# Tuning a minibinder against a bacterial N-acetyltransferase

The target is a bacterial N-acetyltransferase, or possibly one domain of it. The site is a largely helical surface where acidic and basic side chains surround a few exposed hydrophobic ones.

Target sequence: MRNSMNIEIRECNIEDARYIYELNRDEMEYDYPFEQTIDKLERILSSKNDKVFVAIIQDIVVGYVHANDYDVIYTPHMKNIMGIAVSSKYKGNGIGKALLTEVENWAKETGAYGIRLVSGEERSGAHEFYRHCGYIENKRQINFKKIVKN

Starting binder, 65 residues: MSEEEKLKELKRLAEGTRNDLITLGYVPKIQLRNNGGKLDEEYLKKRYRKIVEEAEKRLKEILES

The predicted pose of the binder on its target:
């Protein structure tokens, strides 16, 4: 018998914001202020096209995944992984896989053809995680950006 | 725990507690939206009490380490 730790997965609510902020800061090294984070989380949670799931161990949020609808006019409907973060303090408990499974359930329940994502080229640990979870490397893409804010 | 480590943990506790309180500013708005224009006063009281209790517990852990 391997992992015996009890992991609960549920939909995120606004009261999870502090933990999501801390996961972003501590595990992903994002430097996005808390007030902006919770404002954005509120908007995301009210969107019909988004889902955020949290993983909980002993009443503590230890990971999250944010997924949304990916609709382009030249492929079937897909779900897209926007971001995933898991506390390094709880590594080895299958938390990342449990979170992805919940997105896969949402995809099945809503008739999506599958799930897609893009991951930064430098994130080799994440690439191995997705392969372990059954995801297949598809293609490489170049990320172009133009800032238009005055 | 060293004094330097305690200082670091105290700063994180203060930040976390502040963020919990900011979050509670959103809860009444969501309650009004979802509960037919009514606050859930008992839930608000419970949440504030829990934040204080958790902060006190963590403070003791840091100071006694």
């Amino acid at each position: 018998m391997r992992n015996s730790m009890n992991i609960e997965i549920r939909e995120c609510n606004i009261e999870d914001a502090r933990y999501i902020y801390e996961l972003n800061r501590d595990e992903m090294e994002y430097d996005y202020p808390f007030e902006q984070t919770i404002d954005k989380l509120e908007r995301i949670l009210s969107s019909k096209n988004d889902k955020v799931f949290v993983a909980i161990i002993q009443d503590i949020v230890v990971g999250y995944v944010h997924a949304n609808d990916y609709d382009v006019i030249y492929t079937p409907h897909m779900k897209n992984i926007m971001g995933i973060a898991v506390s390094s303090k709880y590594k080895g408990n299958g938390i990342g896989k449990a979170l992805l499974t919940e997105v896969e359930n949402w995809a099945k329940e809503t008739g999506a053809y599958g799930i897609r994502l893009v991951s930064g080229e430098e994130r080799s640990g994440a690439h191995e995680f997705y392969r372990h979870c059954g995801y297949i490397e598809n293609k490489r893409q170049i990320n172009f950006k133009k800032i238009v804010k005055n | 725990m060293s004094e330097e480590e305690k200082l670091k943990e105290l700063k994180r506790l203060a930040e976390g507690t502040r963020n919990d309180l900011i979050t509670l500013g959103y809860v009444p708005k969501i309650q009004l939206r979802n509960n037919g224009g009514k606050l859930d006063e008992e839930y608000l009281k419970k949440r504030y009490r829990k934040i204080v209790e958790e902060a006190e517990k963590r403070l003791k852990e840091i100071l006694e380490s």

Initially, the binder's first helix supplies most of the interface. Its N19, I22, T23, Y26 and I30 lie along target F34, I38 and I14, while its D20 forms a salt bridge with target R18. From the second helix, binder Y43 and R47 reach target E15.

Each variant adds substitutions to the best design so far, called the template, and is compared with it. All structures and binding changes here are computed, not measured.

## Variant 1: G16A and E54Q

Would swapping the template for the G16A, E54Q variant improve predicted binding?

Result: No, it is a predicted setback. Binder G16 only grazes target R18 and E22, and binder E54, on the second helix, has no stable partner. The variant cannot be placed reliably on the target, and those sparse contacts do not explain why.

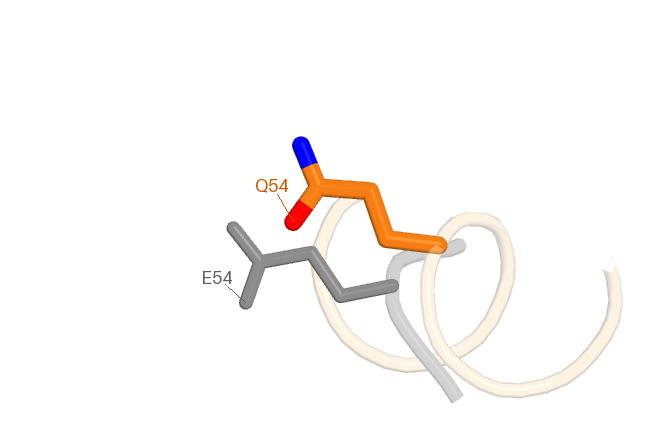
E54Q overlaid on the template's pose, with the old side chain gray and the new one orange; target residues, blue in close-ups, are too distant to appear here. Dashes in these pictures mark polar contacts in a single prediction; the text follows the consensus of the predictions, so the two can differ.

## Variant 2: R12K and R47K

Would I regret ordering R12K with R47K?

Result: Not really; predicted binding is about the same. Binder K47 preserves the salt bridge to target E15. Binder K12 gives up arginine's bridge to target D26 but also escapes the like charge of target R25, effects that may cancel. The template stays.

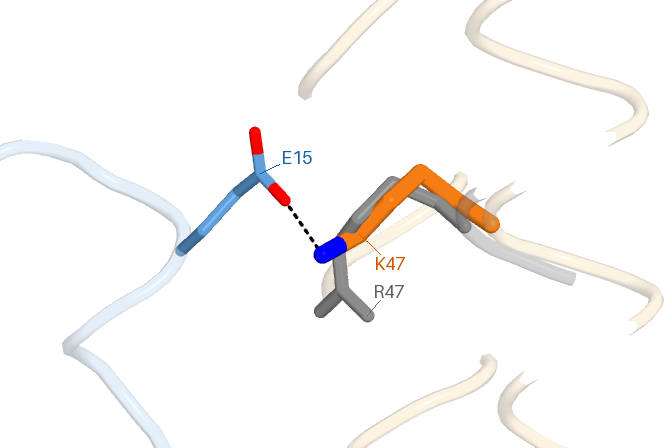
R47K beside target E15.

## Variant 3: R33E and R47F

What is the binding consequence of R33E with R47F?

Result: Predicted binding is enhanced. Both substitutions surrender salt bridges: binder E33 now faces the like charge of target E42, and binder F47 rests against target E15. Elsewhere, however, binder E54 gains a salt bridge to target R18 and a hydrogen bond to target Y19, and binder K29 packs against target E42.

The second helix may be settling into a better position, though neither substitution can take the credit alone. This variant becomes the template.

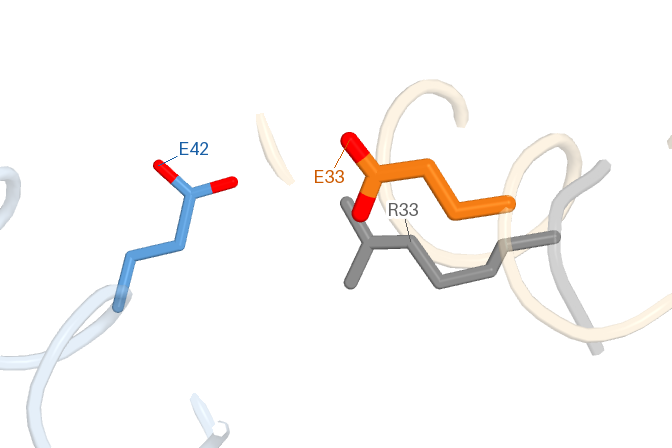
R33E beside target E42.

## Variant 4: G16E, N19E and D20E

What happens to affinity when G16E, N19E and D20E enter the binder?

Result: Predicted affinity falls sharply, and no dependable complex emerges. In the template, all three positions lie by target R18, with binder N19 also touching target F34. Glutamates might seem to suit an arginine, but three together could crowd it and repel both each other and target E22.

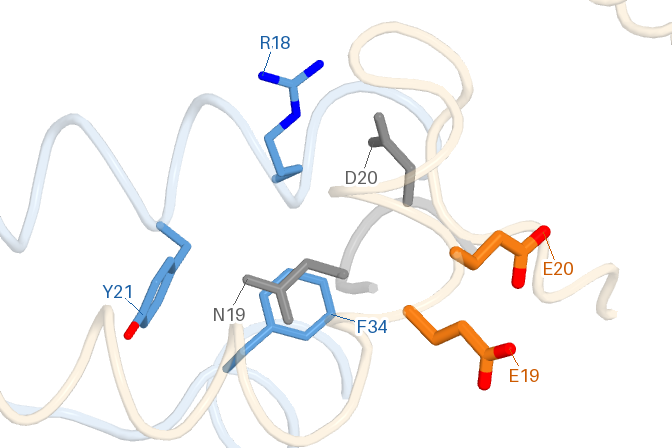
N19E and D20E overlaid on the template's pose, with target R18, Y21 and F34.

## Variant 5: V27I and F47R

Would trading the template for the V27I, F47R variant help?

Result: No, modelled binding weakens. Binder I27 touches target E15 as valine does, and binder R47 restores the salt bridge there. Yet binder E54 loses its links to target R18 and Y19, which suggests that phenylalanine at 47 helps position the second helix to make them.

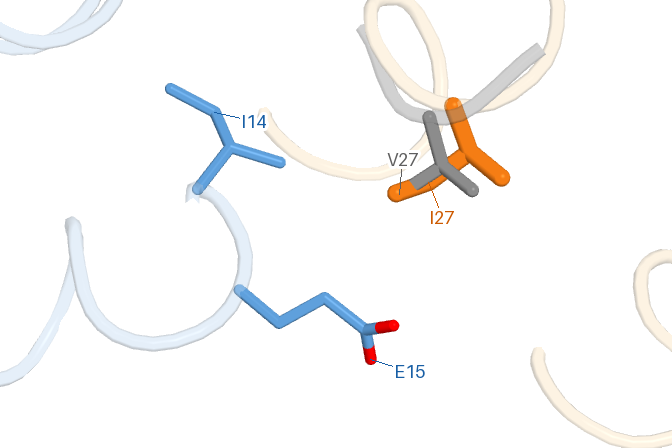
V27I with target I14 and E15.

## Variant 6: T23S and E33K

Is T23S with E33K an order I'd regret?

Result: Probably; predicted binding gets much worse, leaving the binder's placement uncertain. Binder T23 sits against target I38, and serine lacks the methyl group that may support this contact. Lysine at binder 33 should ease repulsion from target E42, but any such benefit fails to rescue the pair.

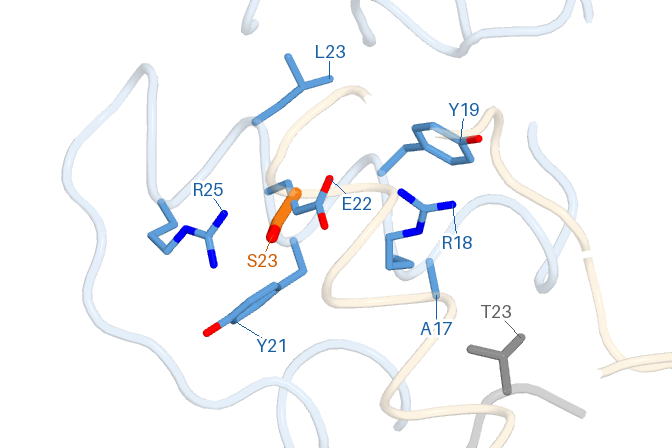
T23S overlaid on the template's pose, with target residues including R18, Y21 and E22.

## Variant 7: R12K, G16E and D20E

How do R12K, G16E and D20E together affect binding?

Result: Computed binding is greatly reduced, with no trustworthy docking. The substitutions alter two salt-bridging residues: binder R12, paired with target D26, and binder D20, paired with target R18. Since R12K is tolerated in variant 2, suspicion falls on the two glutamates shared with variant 4.

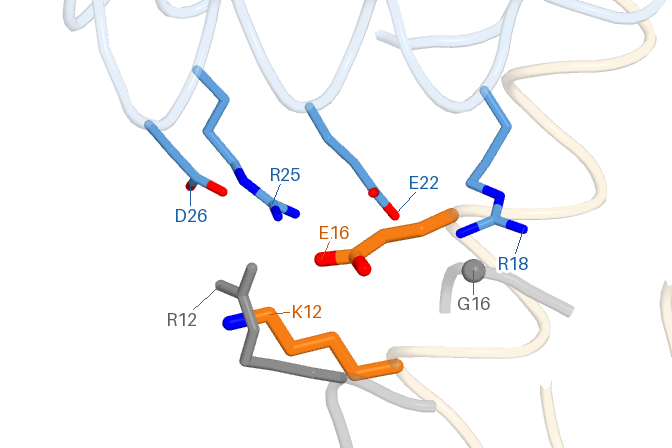
R12K and G16E overlaid on the template's pose, with target R18, E22, R25 and D26.

## Variant 8: N34D and K45M

What happens to affinity when N34D and K45M are introduced?

Result: Predicted affinity drops steeply, and the bound arrangement is unresolved. Neither binder N34 on the first helix nor K45 on the second consistently touches the target, so contacts offer no explanation. Both substitutions make the binder more negative, a possible liability near an acidic site.

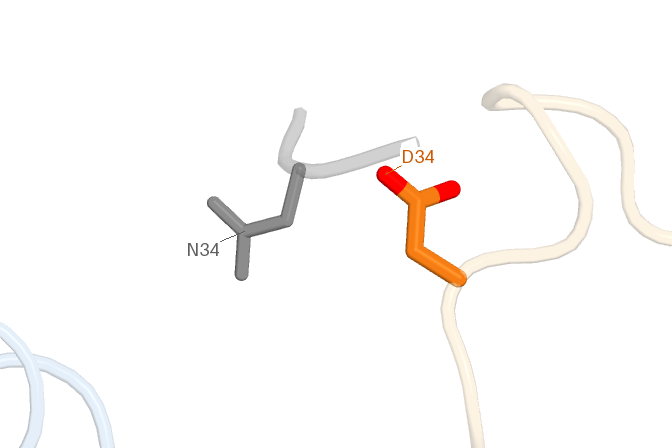
N34D overlaid on the template's pose, with no target residue near enough to draw.

## Variant 9: G16P and E54Q

Would the G16P, E54Q variant improve on the template?

Result: No, the prediction is a step back. Binder P16 gains packing against target R18, but proline tends to distort a helix. Binder Q54 hydrogen-bonds to target R18 and Y19 without the former salt bridge, and binder R58 approaches the like charge of target R18. Any of these costs could contribute.

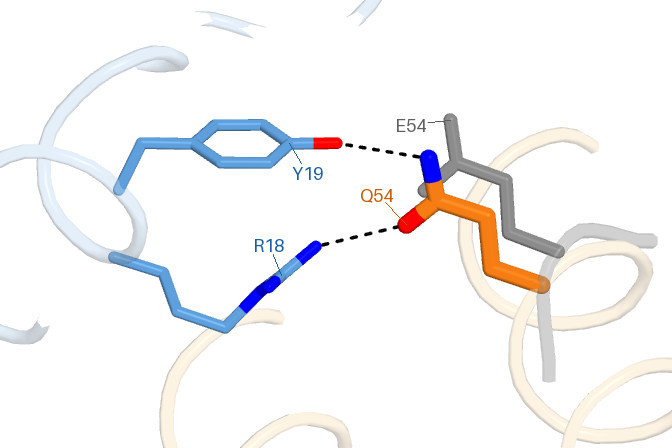
E54Q with target R18 and Y19.

## Variant 10: D20Y and Y26R

Would I be sorry to have ordered D20Y with Y26R?

Result: Probably; binding is expected to be far weaker, and no convincing fit is found. Tyrosine cannot reproduce binder D20's salt bridge to target R18. Binder Y26 lies against target I38 and E42 and hydrogen-bonds to target D39; arginine complements those acids but may replace the ring's packing poorly.

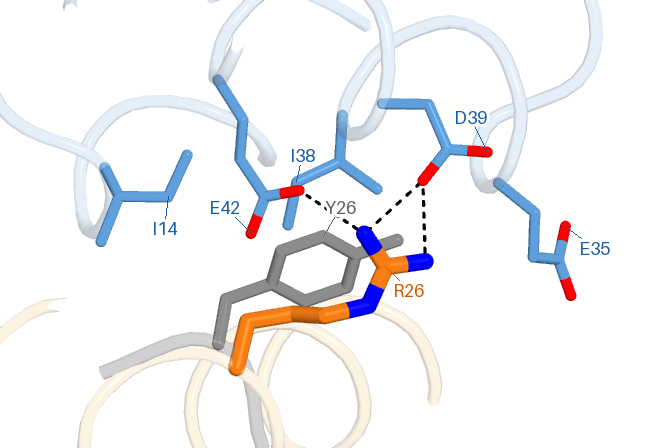
Y26R with target I14, E35, I38, D39 and E42.

## Variant 11: Y26F and F47P

What do Y26F and F47P mean for binding?

Result: Predicted binding is much reduced, with no reliable geometry. Y26F removes the hydroxyl that bonds to target D39. F47P removes the ring resting on target E15 and puts proline inside the second helix. That disruption could be enough by itself, so the hydroxyl's value remains unclear.

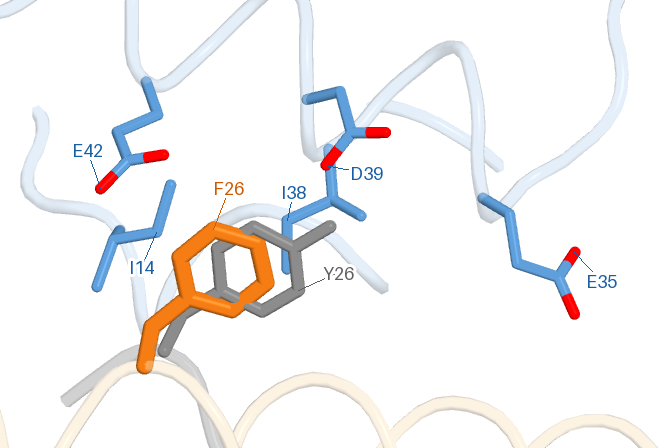
Y26F with target I14, E35, I38, D39 and E42.

## Variant 12: E15F and D20P

Where does affinity go when the binder takes on E15F and D20P?

Result: Computed affinity falls a long way, and the binder has no clear placement. Binder E15 normally hydrogen-bonds to target Y21 and pairs with target R25, while binder D20 pairs with target R18. Both charges disappear, and proline may also bend the first helix.

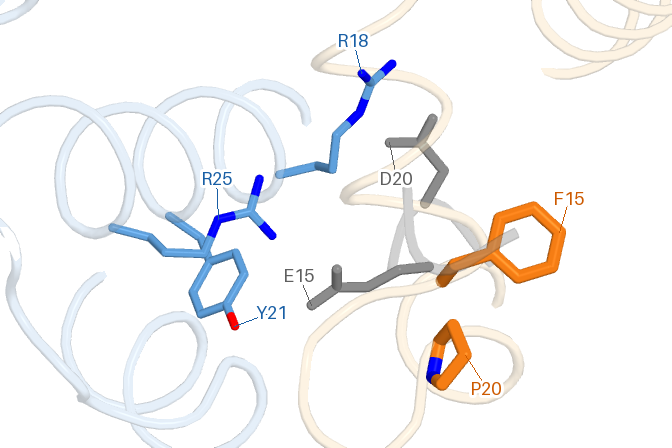
Binder E15F and D20P overlaid on the template's pose, with target R18, Y21 and R25.

## Variant 13: G16A and E54Q

Would adding G16A and E54Q to the current template improve it?

Result: Yes, predicted binding improves. Binder A16 packs against target R18, which glycine only brushes, and binder Q54 keeps the hydrogen bond to target Y19 while losing the salt bridge. Variant 9 differs only at position 16, so alanine outperforms proline here, plausibly because it suits a helix.

The same pair is a setback in variant 1, before R33E and R47F, showing how much the background matters. This variant becomes the template.

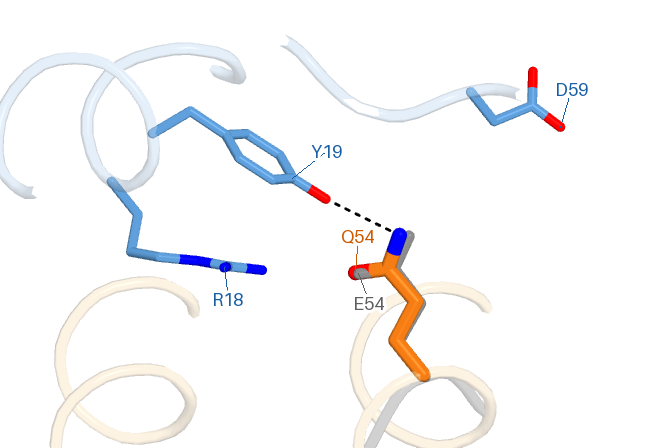
E54Q with target R18, Y19 and D59.

## Variant 14: D20T and F47Q

Is D20T with F47Q something I'd regret ordering?

Result: Probably; modelled binding is far worse, and the complex is poorly defined. Threonine lacks the charge that binder D20 offers target R18, and glutamine lacks the broad ring that binder F47 lays against target E15. Either loss could be responsible.

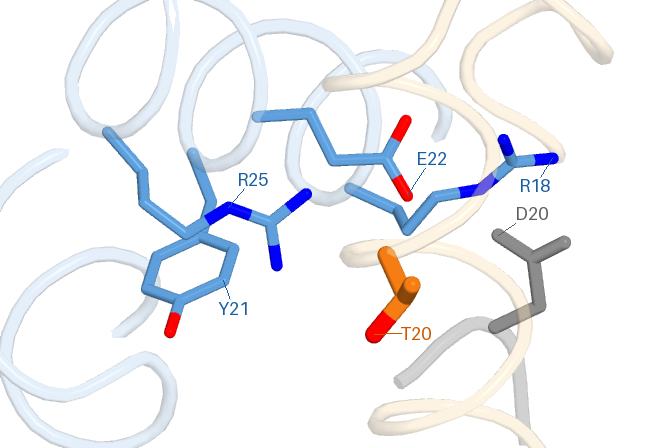
D20T overlaid on the template's pose, with target R18, Y21, E22 and R25.

## Variant 15: N19Y and Y26D

What is the net effect of N19Y and Y26D on binding?

Result: Predicted binding is severely reduced, without a credible bound structure. Binder N19 fits against target R18 and F34, where tyrosine may be too bulky. Y26D strips away the ring covering target I38 and would bring negative charge toward target D39 and E42.

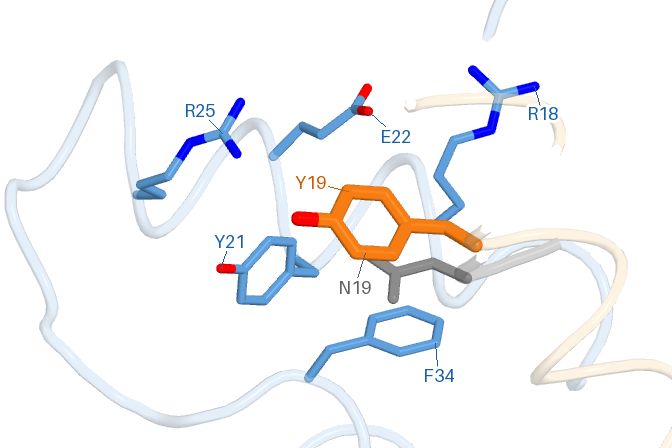
N19Y with target R18, Y21, E22, R25 and F34.

## Variant 16: Y43K and K45M

What happens to affinity with Y43K and K45M?

Result: Predicted affinity rises. Binder Y43's packing and hydrogen bond with target E15 vanish, and neither new residue holds a lasting target contact. Elsewhere, binder I30 gains packing against target E42, while binder R18 loses its bridge to target E35.

These shifts do not readily explain the gain, and K45M also appears in the unfavorable variant 8. Both substitutions join the template.

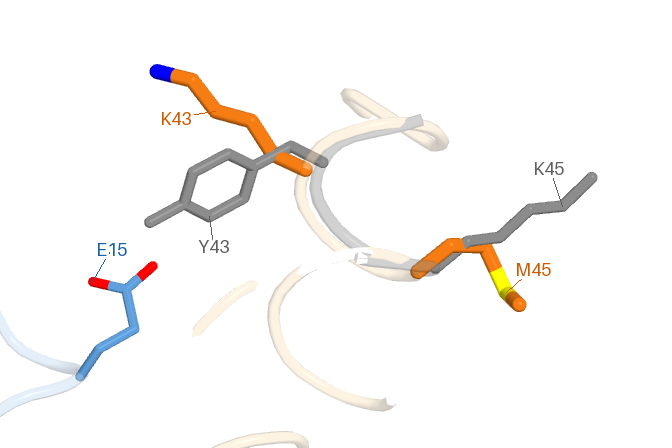
Y43K and K45M with target E15.

## Variant 17: A16T and F47I

Would replacing the template with the A16T, F47I variant pay off?

Result: No, it is a large predicted setback. Binder T16 and I47 retain packing against target R18 and E15, respectively, and T16 adds a hydrogen bond to target E22. Binder R18 and K43 even gain salt bridges to target E35 and E15.

The contacts do not account for the decline. Both new side chains branch close to the backbone, which may fit these helical positions poorly.

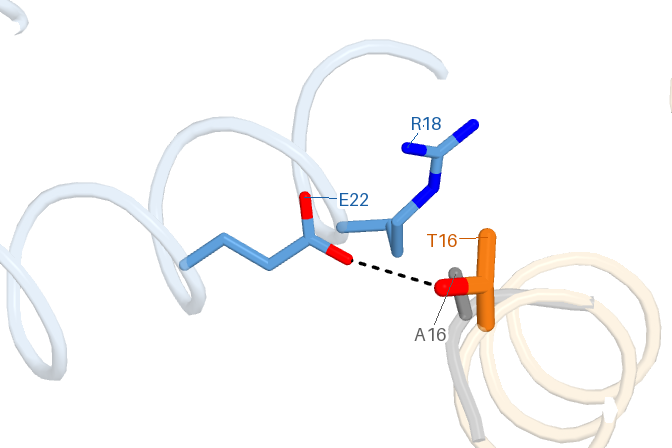
A16T with target R18 and E22.

## Variant 18: V27I, P28A and I30R

Would I regret ordering V27I, P28A and I30R together?

Result: No, predicted binding improves. Binder I27 settles against target I14, which valine only skims. Position 30 lets go of target I14, and its arginine forms a salt bridge with target E42 as binder K29 loses its own. Binder A28 has no regular target partner, but replacing proline may steady the helix. The contributions cannot be separated, and all three substitutions are kept.

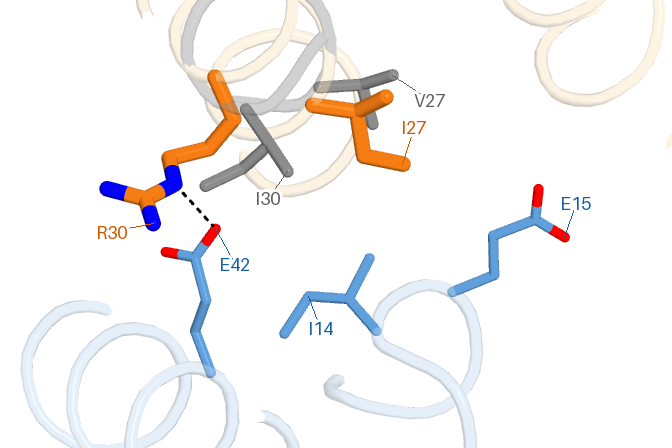
I30R and V27I with target I14, E15 and E42, the old binder overlaid on the new pose.

## The resulting design

Variant 18 is the best overall, carrying G16A, V27I, P28A, I30R, R33E, Y43K, K45M, R47F and E54Q. Its predicted binding is far better than the starting design's, and its interface is modelled with confidence.

Final sequence: MSEEEKLKELKRLAEATRNDLITLGYIAKRQLENNGGKLDEEKLMKFYRKIVEQAEKRLKEILES

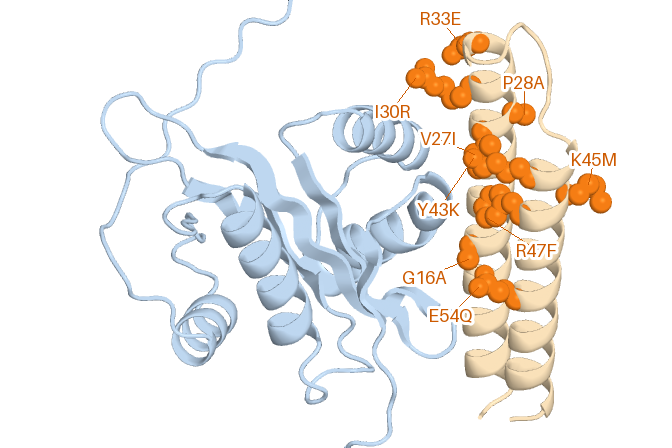
The whole final complex, with the target pale blue, the binder pale orange and side chains that differ from the start as orange spheres.

## What this target wants from a binder

The predictions favor a first helix that fits closely around target R18, with a small alanine at binder 16, asparagine at 19 and a salt-bridging aspartate at 20. Every variant replacing D20 fares far worse, although none changes it alone.

Along that helix, they favor hydrophobic packing from binder I22, Y26 and I27 against target F34, I38 and I14, respectively. Complementary charges flank this strip: binder R12 and E15 meet target D26 and R25, and binder R30 meets target E42. On the second helix, the preferred combination places an aromatic F47 against target E15 and a polar Q54 hydrogen-bonding to target Y19 and the backbone of target D59.

The predictions disfavor combinations that crowd glutamates around target R18, add prolines to the helices, or replace binder T23 or Y26. Because substitutions come in groups, these preferences are inferences. Extra salt bridges alone are a poor guide to predicted binding here, and a substitution's value can depend on the template that carries it.